# Reshaping a minibinder against a RimI-like acetylase

The surface covered by our binder was a mostly helical patch, with hydrophobic side chains bordered by charged and polar ones. It belonged to the ribosomal protein S18 acetylase RimI-like enzyme from Thermoactinomycetaceae.

The target sequence: MERLFESPNFIFDRLNEQTWVHFIEVQRSNHYYWSFFNDDAQFNTHRFLRTWREYGSVMIGITRKSDGFRIGMIDTIPTHPKYGVPHISLLTIHARYHGHGYGQKVLYLFINYMEWKRVGIHVLAINTPAMKFWKQQGFQTISSEYVKTCKGMQELIHMEKEF

The starting binder, 90 residues long: MLTREQIIVLLASVVFQNADELDMTDEDWDAFDALIRAYFDGKSDGSSKAKKKFDSLLARFVRRLAPRLPKEAVKIFLEFLEKEEEEEKQ

Predicted starting complex, target first:
């Protein structure tokens, strides 16, 4: 793993083809999220790797220093081919560690380190908890489009925030 | 001898690095996902049954994909499985 930076309580490592598997449990734990993309509500490794290779993703693993637990993962597209601003394509906290404010904490620690001034995300309108999270972080709707999902045509919301 | 953690790390790296050349079918991807799942379930469980499940899935996966995997990696996987089988008999 390539150490990106540390905070007092967390380690942020850039993941690569040799280390990403250590954080797959984070992804697998979030069955609700995957229910929007896969009929069996399971993490799909093929889709994940294809996206990583296709979009030039930079994957970040987050480890809590106090006990070494792998609590989260950030999937980023620093140079998004369509939107011209960095994107967070997925921010995932292991389901076991939900309810501690870690999503917000790691988001701001990461954005501050990267010095990103404007950040984009996409979220399905039907994913109410995710919509609430991003709105609570101050992201604002820019546009939307309909996309085909395993649940039919769904509205995909493009949101951005200036930091 | 490598641990199951080192084995799954190596396998995942090989799959990632060779994805285009492996030409994996949907069934191959499902088997790979099942193997990863078995590793993490077994790590939390820690039982002999869980370890045997991982080893069984690894053996099936490696044997099915062996012609398409790097020879050095196949050798490592097969040696791991052979030693685990020998230890189980004793």
């Amino acid at each position: 793993m390539e150490r990106l930076f540390e905070s007092p309580n967390f380690i942020f490592d850039r993941l690569n083809e040799q280390t990403w598997v250590h954080f797959i449990e984070v992804q697998r734990s979030n069955h609700y999220y995957w229910s929007f993309f896969n009929d069996d509500a399971q993490f799909n490794t093929h889709r994940f790797l294809r996206t990583w290779r296709e979009y030039g993703s930079v994957m970040i693993g987050i480890t809590r220093k106090s006990d070494g637990f792998r609590i989260g993962m950030i999937d980023t597209i620093p140079t998004h081919p369509k939107y011209g601003v960095p994107h967070i394509s997925l921010l995932t906290i292991h389901a076991r560690y939900h309810g501690h404010g870690y999503g917000q904490k790691v988001l701001y620690l990461f954005i501050n380190y990267m010095e990103w001034k404007r950040v984009g995300i996409h979220v399905l309108a039907i994913n109410t908890p995710a919509m609430k999270f991003w709105k609570q972080q101050g992201f604002q709707t820019i546009s939307s489009e309909y996309v085909k999902t395993c649940k039919g045509m769904q509205e995909l919301i493009h949101m951005e925030k200036e930091f | 001898m490598l641990t199951r953690e080192q084995i799954i790390v190596l396998l995942a790296s090989v799959v990632f690095q060779n994805a285009d050349e492996l030409d994996m079918t949907d069934e191959d991807w499902d088997a790979f996902d099942a193997l990863i799942r078995a590793y993490f379930d077994g790590k939390s469980d820690g039982s002999s049954k869980a370890k045997k499940k991982f080893d069984s899935l690894l053996a099936r996966f490696v044997r099915r994909l062996a012609p398409r995997l790097p020879k050095e990696a196949v050798k490592i996987f097969l040696e791991f499985l052979e030693k685990e089988e020998e230890e189980e008999k004793q």

Every structure and outcome here was predicted by computation, and none was measured in an assay.

The binder's first helix lay against target residues including E17, H22 and R53, while its second met I24, R28 and T45. Each design was made from the best one so far, which I'll call the reference.

## 1. A12L and S13R

In the binder's first helix, A12 sat against target W20 and V21, and S13 against Q18. With these swaps introduced, predicted affinity fell sharply. No reliable binding arrangement emerged. Perhaps leucine lacked room, though arginine could also have been responsible.

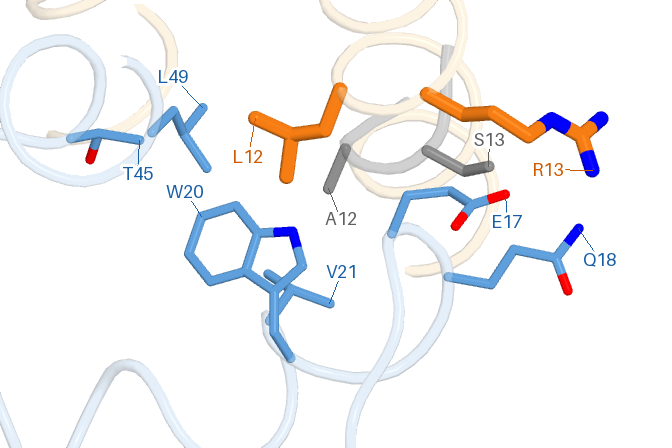
A12L and S13R near target Q18, W20 and V21, with old side chains gray, new ones orange and target residues blue. Dashes in these pictures mark polar contacts in a single prediction; the text follows the consensus of the predictions, so the two can differ.

## 2. A12M and F16Y

Binder A12 changed again, now with F16, which touched target E17, L49, W52 and R53. Modelled binding was severely impaired. The binder could not be placed with confidence, and either larger side chain might have crowded the interface.

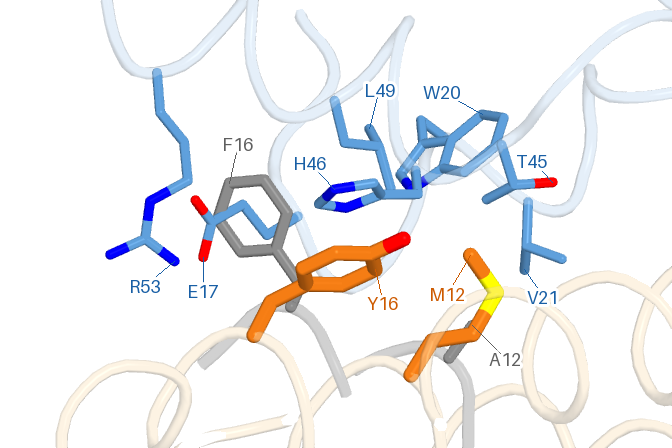
A12M and F16Y beside target W20, V21, L49 and R53.

## 3. S13H, D20S and F40W

Binder S13 touched target Q18, D20 formed a salt bridge with R53, and F40 covered V21, I24 and E25. This trio was flagged as probably far looser than the reference. Its placement was uncertain, leaving lost charge pairing and added bulk as possible causes.

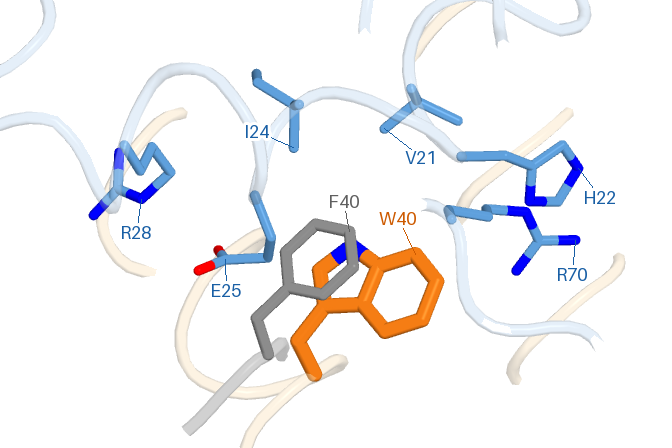
F40W among target V21, I24 and E25.

## 4. I8V, V9E and R37Y

Binder I8 grazed target V21, V9 rested on H22, and R37 lay against the similarly positive R28. The computed verdict was improved binding, and this became the reference.

V8 now packed against target V21, while E9 touched Q18 and hydrogen-bonded to H22. Y37 stayed against target R28, and binder S13 gained a backbone hydrogen bond with E17. Better hydrogen bonding and less repulsion plausibly outweighed the loss of binder D41's salt bridge to R28.

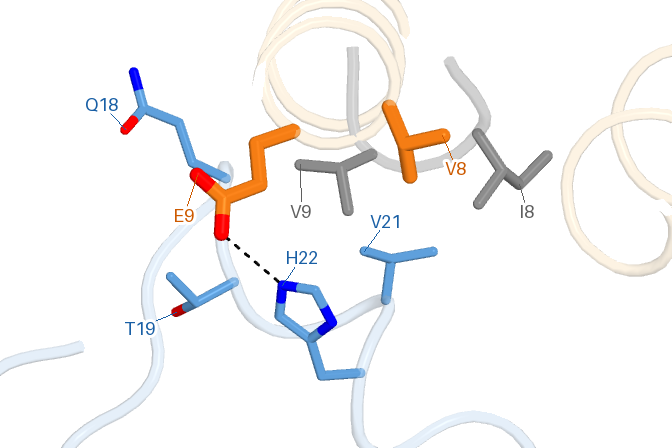
I8V and V9E beside target Q18, V21 and H22.

## 5. E9W and V15T

Binder E9 had engaged target Q18 and H22, while V15 only brushed L49. With both replaced, expected affinity dropped steeply. No dependable complex emerged; tryptophan may have fitted this polar spot poorly, but threonine's part was unresolved.

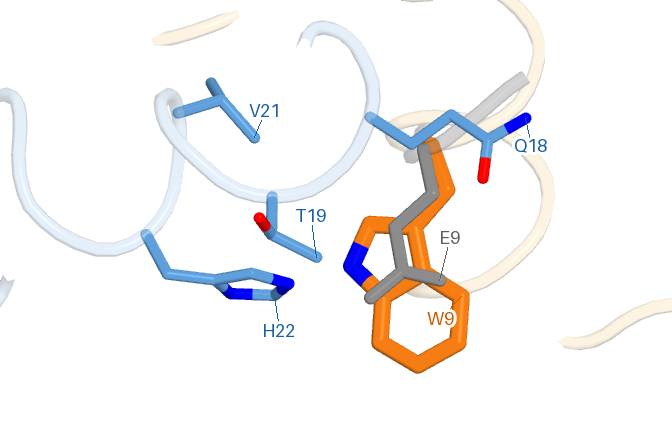
E9W near target Q18 and H22.

## 6. I36W and Y37E

On the binder's second helix, I36 touched target V21 and Y37 touched R28. Predicted binding suffered badly under these swaps. W36 reached target V21, H22 and I24, and E37 formed a salt bridge with R28, yet binder V8 and F40 both lost V21. The large ring may have displaced its neighbours.

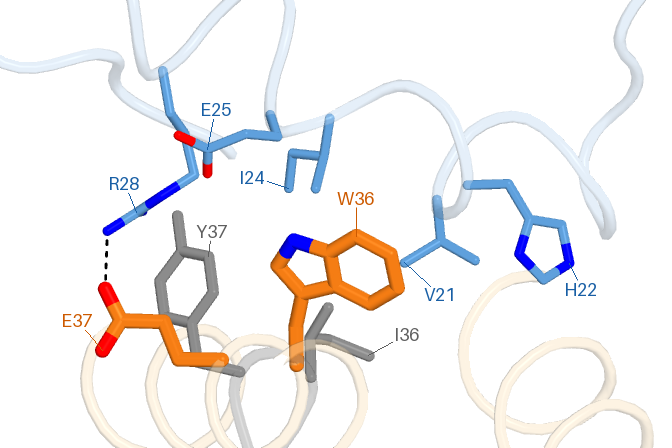
I36W and Y37E facing target V21, H22, I24 and R28.

## 7. S13A and A19M

Binder S13 contacted target E17 and Q18, while A19 scarcely reached R53. The pair came out as probably tighter in the prediction and became the reference.

A13 kept serine's contacts, including the backbone hydrogen bond, which needs no hydroxyl. M19 spread across target L49, R50 and R53. Its flexible, nonpolar chain likely helped by packing against leucine and the arginines' carbon stems, though neither swap was tested alone.

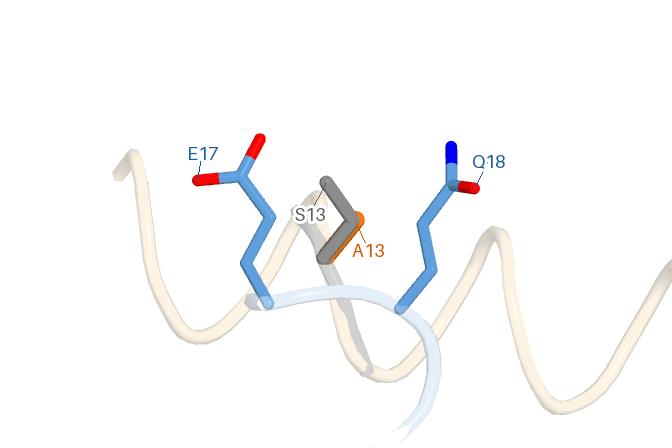
S13A beside target E17 and Q18.

## 8. E9D and A13S

Binder E9 touched target Q18 and hydrogen-bonded to H22, while A13 shared a backbone hydrogen bond with E17. The computed call was much weaker binding. The shorter D9 kept H22 but lost Q18, and S13 lost the backbone bond. Since serine had made that bond earlier, the combination may have shifted the helix.

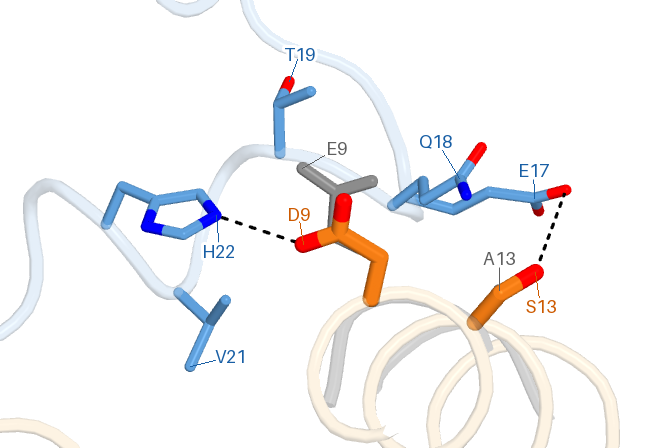
E9D and A13S near target E17, Q18 and H22.

## 9. E9T and F16E

Binder E9, on target Q18 and H22, changed along with F16, on E17, L49, W52 and R53. With these swaps, modelled affinity fell a long way.

T9 retained its partners. E16 formed a salt bridge with target R53 but abandoned L49 and W52, and contacts elsewhere with V21 and the E17 backbone disappeared. A charge pair apparently could not replace the ring's packing.

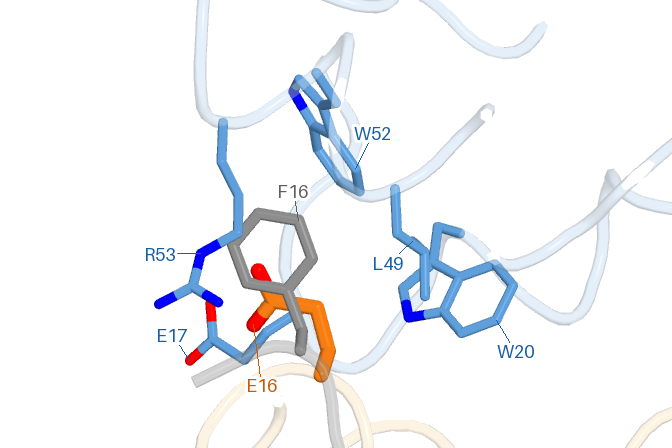
F16E among target E17, L49, W52 and R53.

## 10. E9N and F16V

The same two binder residues changed, starting from the same contacts. Binding was predicted to be greatly impaired. N9 kept target Q18 and H22, while V16 touched E17, W20 and L49 but missed W52 and R53. Although hydrophobic, valine probably lacked the necessary reach.

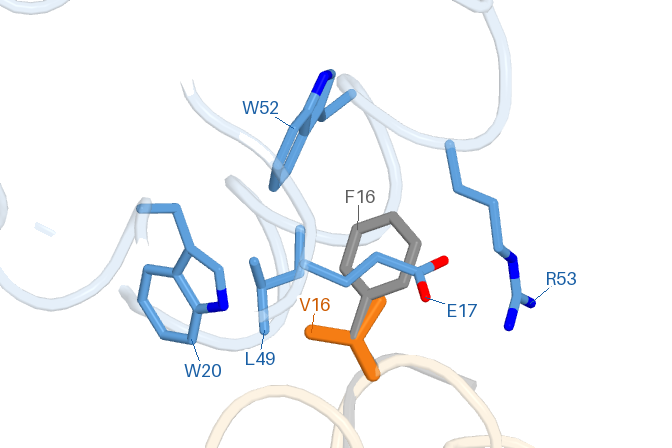
F16V near target W20, L49, W52 and R53.

## 11. E5T and D33E

Binder E5 leaned on target H22, and D33 hydrogen-bonded to T45. The prediction marked this design as probably tighter, making it the reference.

T5 only grazed target H22. E33 kept the T45 bond and added a salt bridge to R28, its extra carbon plausibly letting it serve both. Binder Y37 also gained a hydrogen bond to target E25 and Y39 met H22, although V8 and F40 lost V21. Either swap could have contributed.

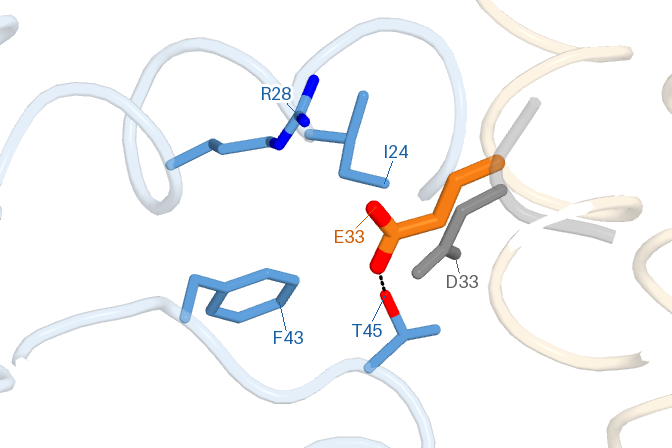
D33E beside target R28 and T45.

## 12. F40Y and S48K

Binder F40 lay against target H22 and I24; S48, in the third helix, had no lasting target contact. The computed verdict was substantially weakened binding. Y40 moved to target E25, binder E33 lost its bridge to R28, and K48 found no steady partner. That rearrangement may have been costly, but the contacts did not reveal which swap drove it.

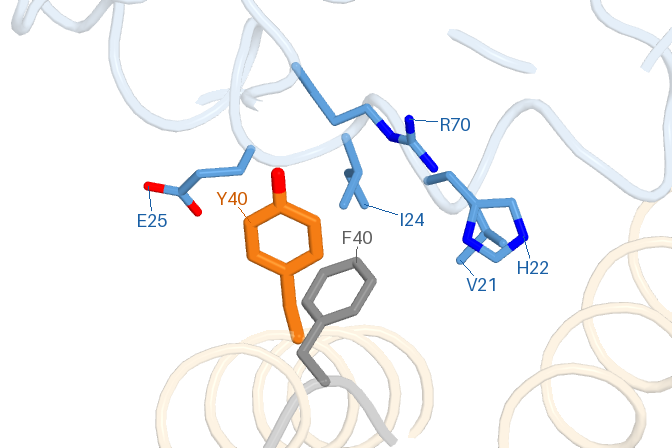
F40Y near target H22, I24 and E25.

## 13. A12G, F40Y and K43E

F40Y returned, with swaps at binder A12, against target W20 and V21, and K43, near the target's positive R70. With all three introduced, predicted affinity held roughly steady, and the reference stayed.

G12 made a backbone hydrogen bond to target W20, and E43 had no stable contact. Y40 now kept target H22 and I24 and hydrogen-bonded to V21's backbone. Tyrosine's fit seemed to depend on the accompanying swaps.

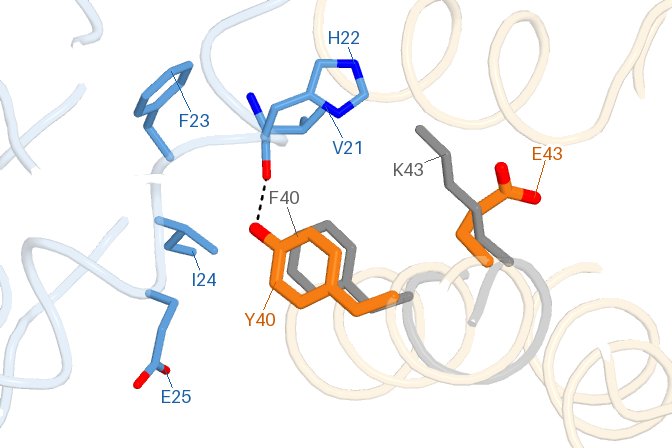
F40Y and K43E with target V21, H22 and I24.

## 14. Q17N and T25S

Binder Q17 hydrogen-bonded to target E17, while the binder's loop residue T25 had no regular target partner. Modelled binding was essentially preserved, and neither swap was kept. The shorter N17 only skimmed target E17 and R53, suggesting that the hydrogen bond contributed little.

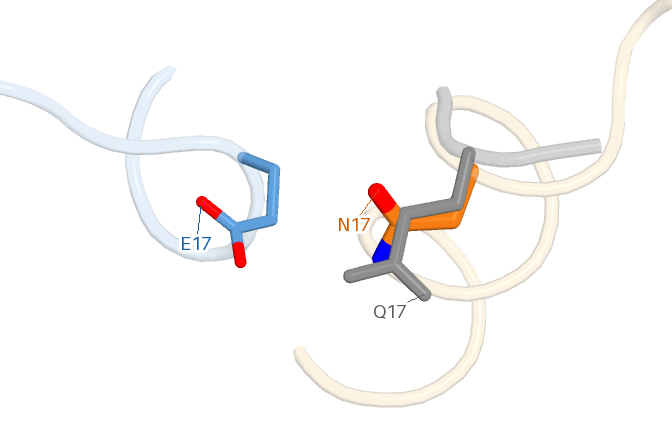
Binder Q17N beside target E17.

## 15. A13Y and M19L

Binder A13 touched target E17 and Q18, and M19 covered L49, R50 and R53. This design was predicted to be probably indistinguishable from the reference, which remained in place. Both new residues kept those partners, and L19 added a backbone hydrogen bond to R50. Position 13 apparently had room for a ring, and leucine could stand in for methionine.

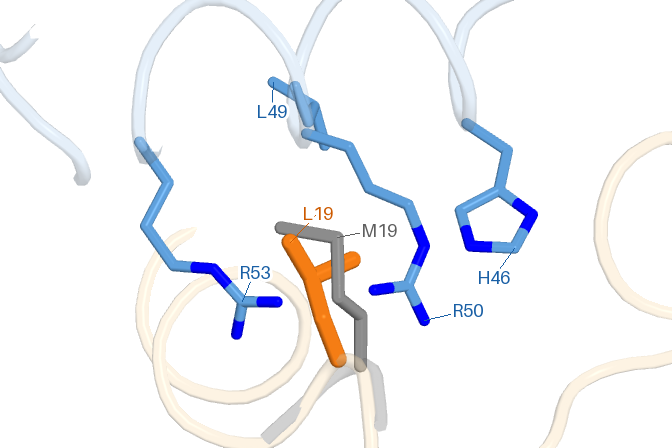
M19L against target L49, R50 and R53.

## 16. E9Y and Q17H

Binder E9 contacted target Q18 and H22, and binder Q17 bonded to target E17. The computed call was weaker binding than the reference.

Both replacements kept those contacts, and Y9 added target T19. However, binder A13, Y39 and F40 lost packing on target E17, H22 and I24, respectively. Accommodating tyrosine may have disturbed the wider fit.

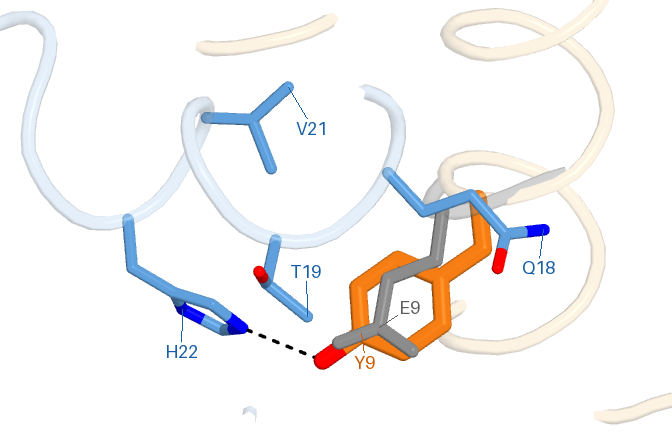
E9Y beside target Q18, T19 and H22.

## What the target asked of a binder

The best overall was design 11, predicted to bind far better than the start. It carried E5T, I8V, V9E, S13A, A19M, D33E and R37Y.

Its sequence: MLTRTQIVELLAAVVFQNMDELDMTDEDWDAFEALIYAYFDGKSDGSSKAKKKFDSLLARFVRRLAPRLPKEAVKIFLEFLEKEEEEEKQ

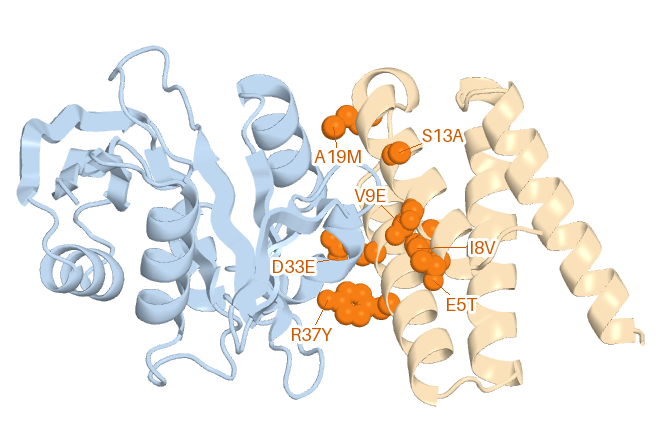
The final complex, with the target pale blue, the binder pale orange and side chains differing from the start as orange spheres.

Because swaps always came in groups, the lessons for single positions remained inferences. On the binder's first helix, the predictions favoured phenylalanine at 16 against target L49, W52 and R53, a small residue at 12 against W20, and methionine or leucine at 19. They preferred glutamate at 9, facing target Q18 and H22, while binder positions 13 and 17 allowed some variety.

On the second helix, they favoured meeting target R28 with glutamate at 33 and tyrosine, rather than arginine, at 37. Binder W29, F32, I36 and F40 supplied hydrophobic packing, though the first two were never varied.

The predictions argued against added bulk at 12, tryptophan at 9, 36 or 40, and replacing F16. Designs that gained a salt bridge while giving up F16's ring or enlarging I36 fared much worse, so new charge pairs looked most useful where the main hydrophobic side chains stayed in place.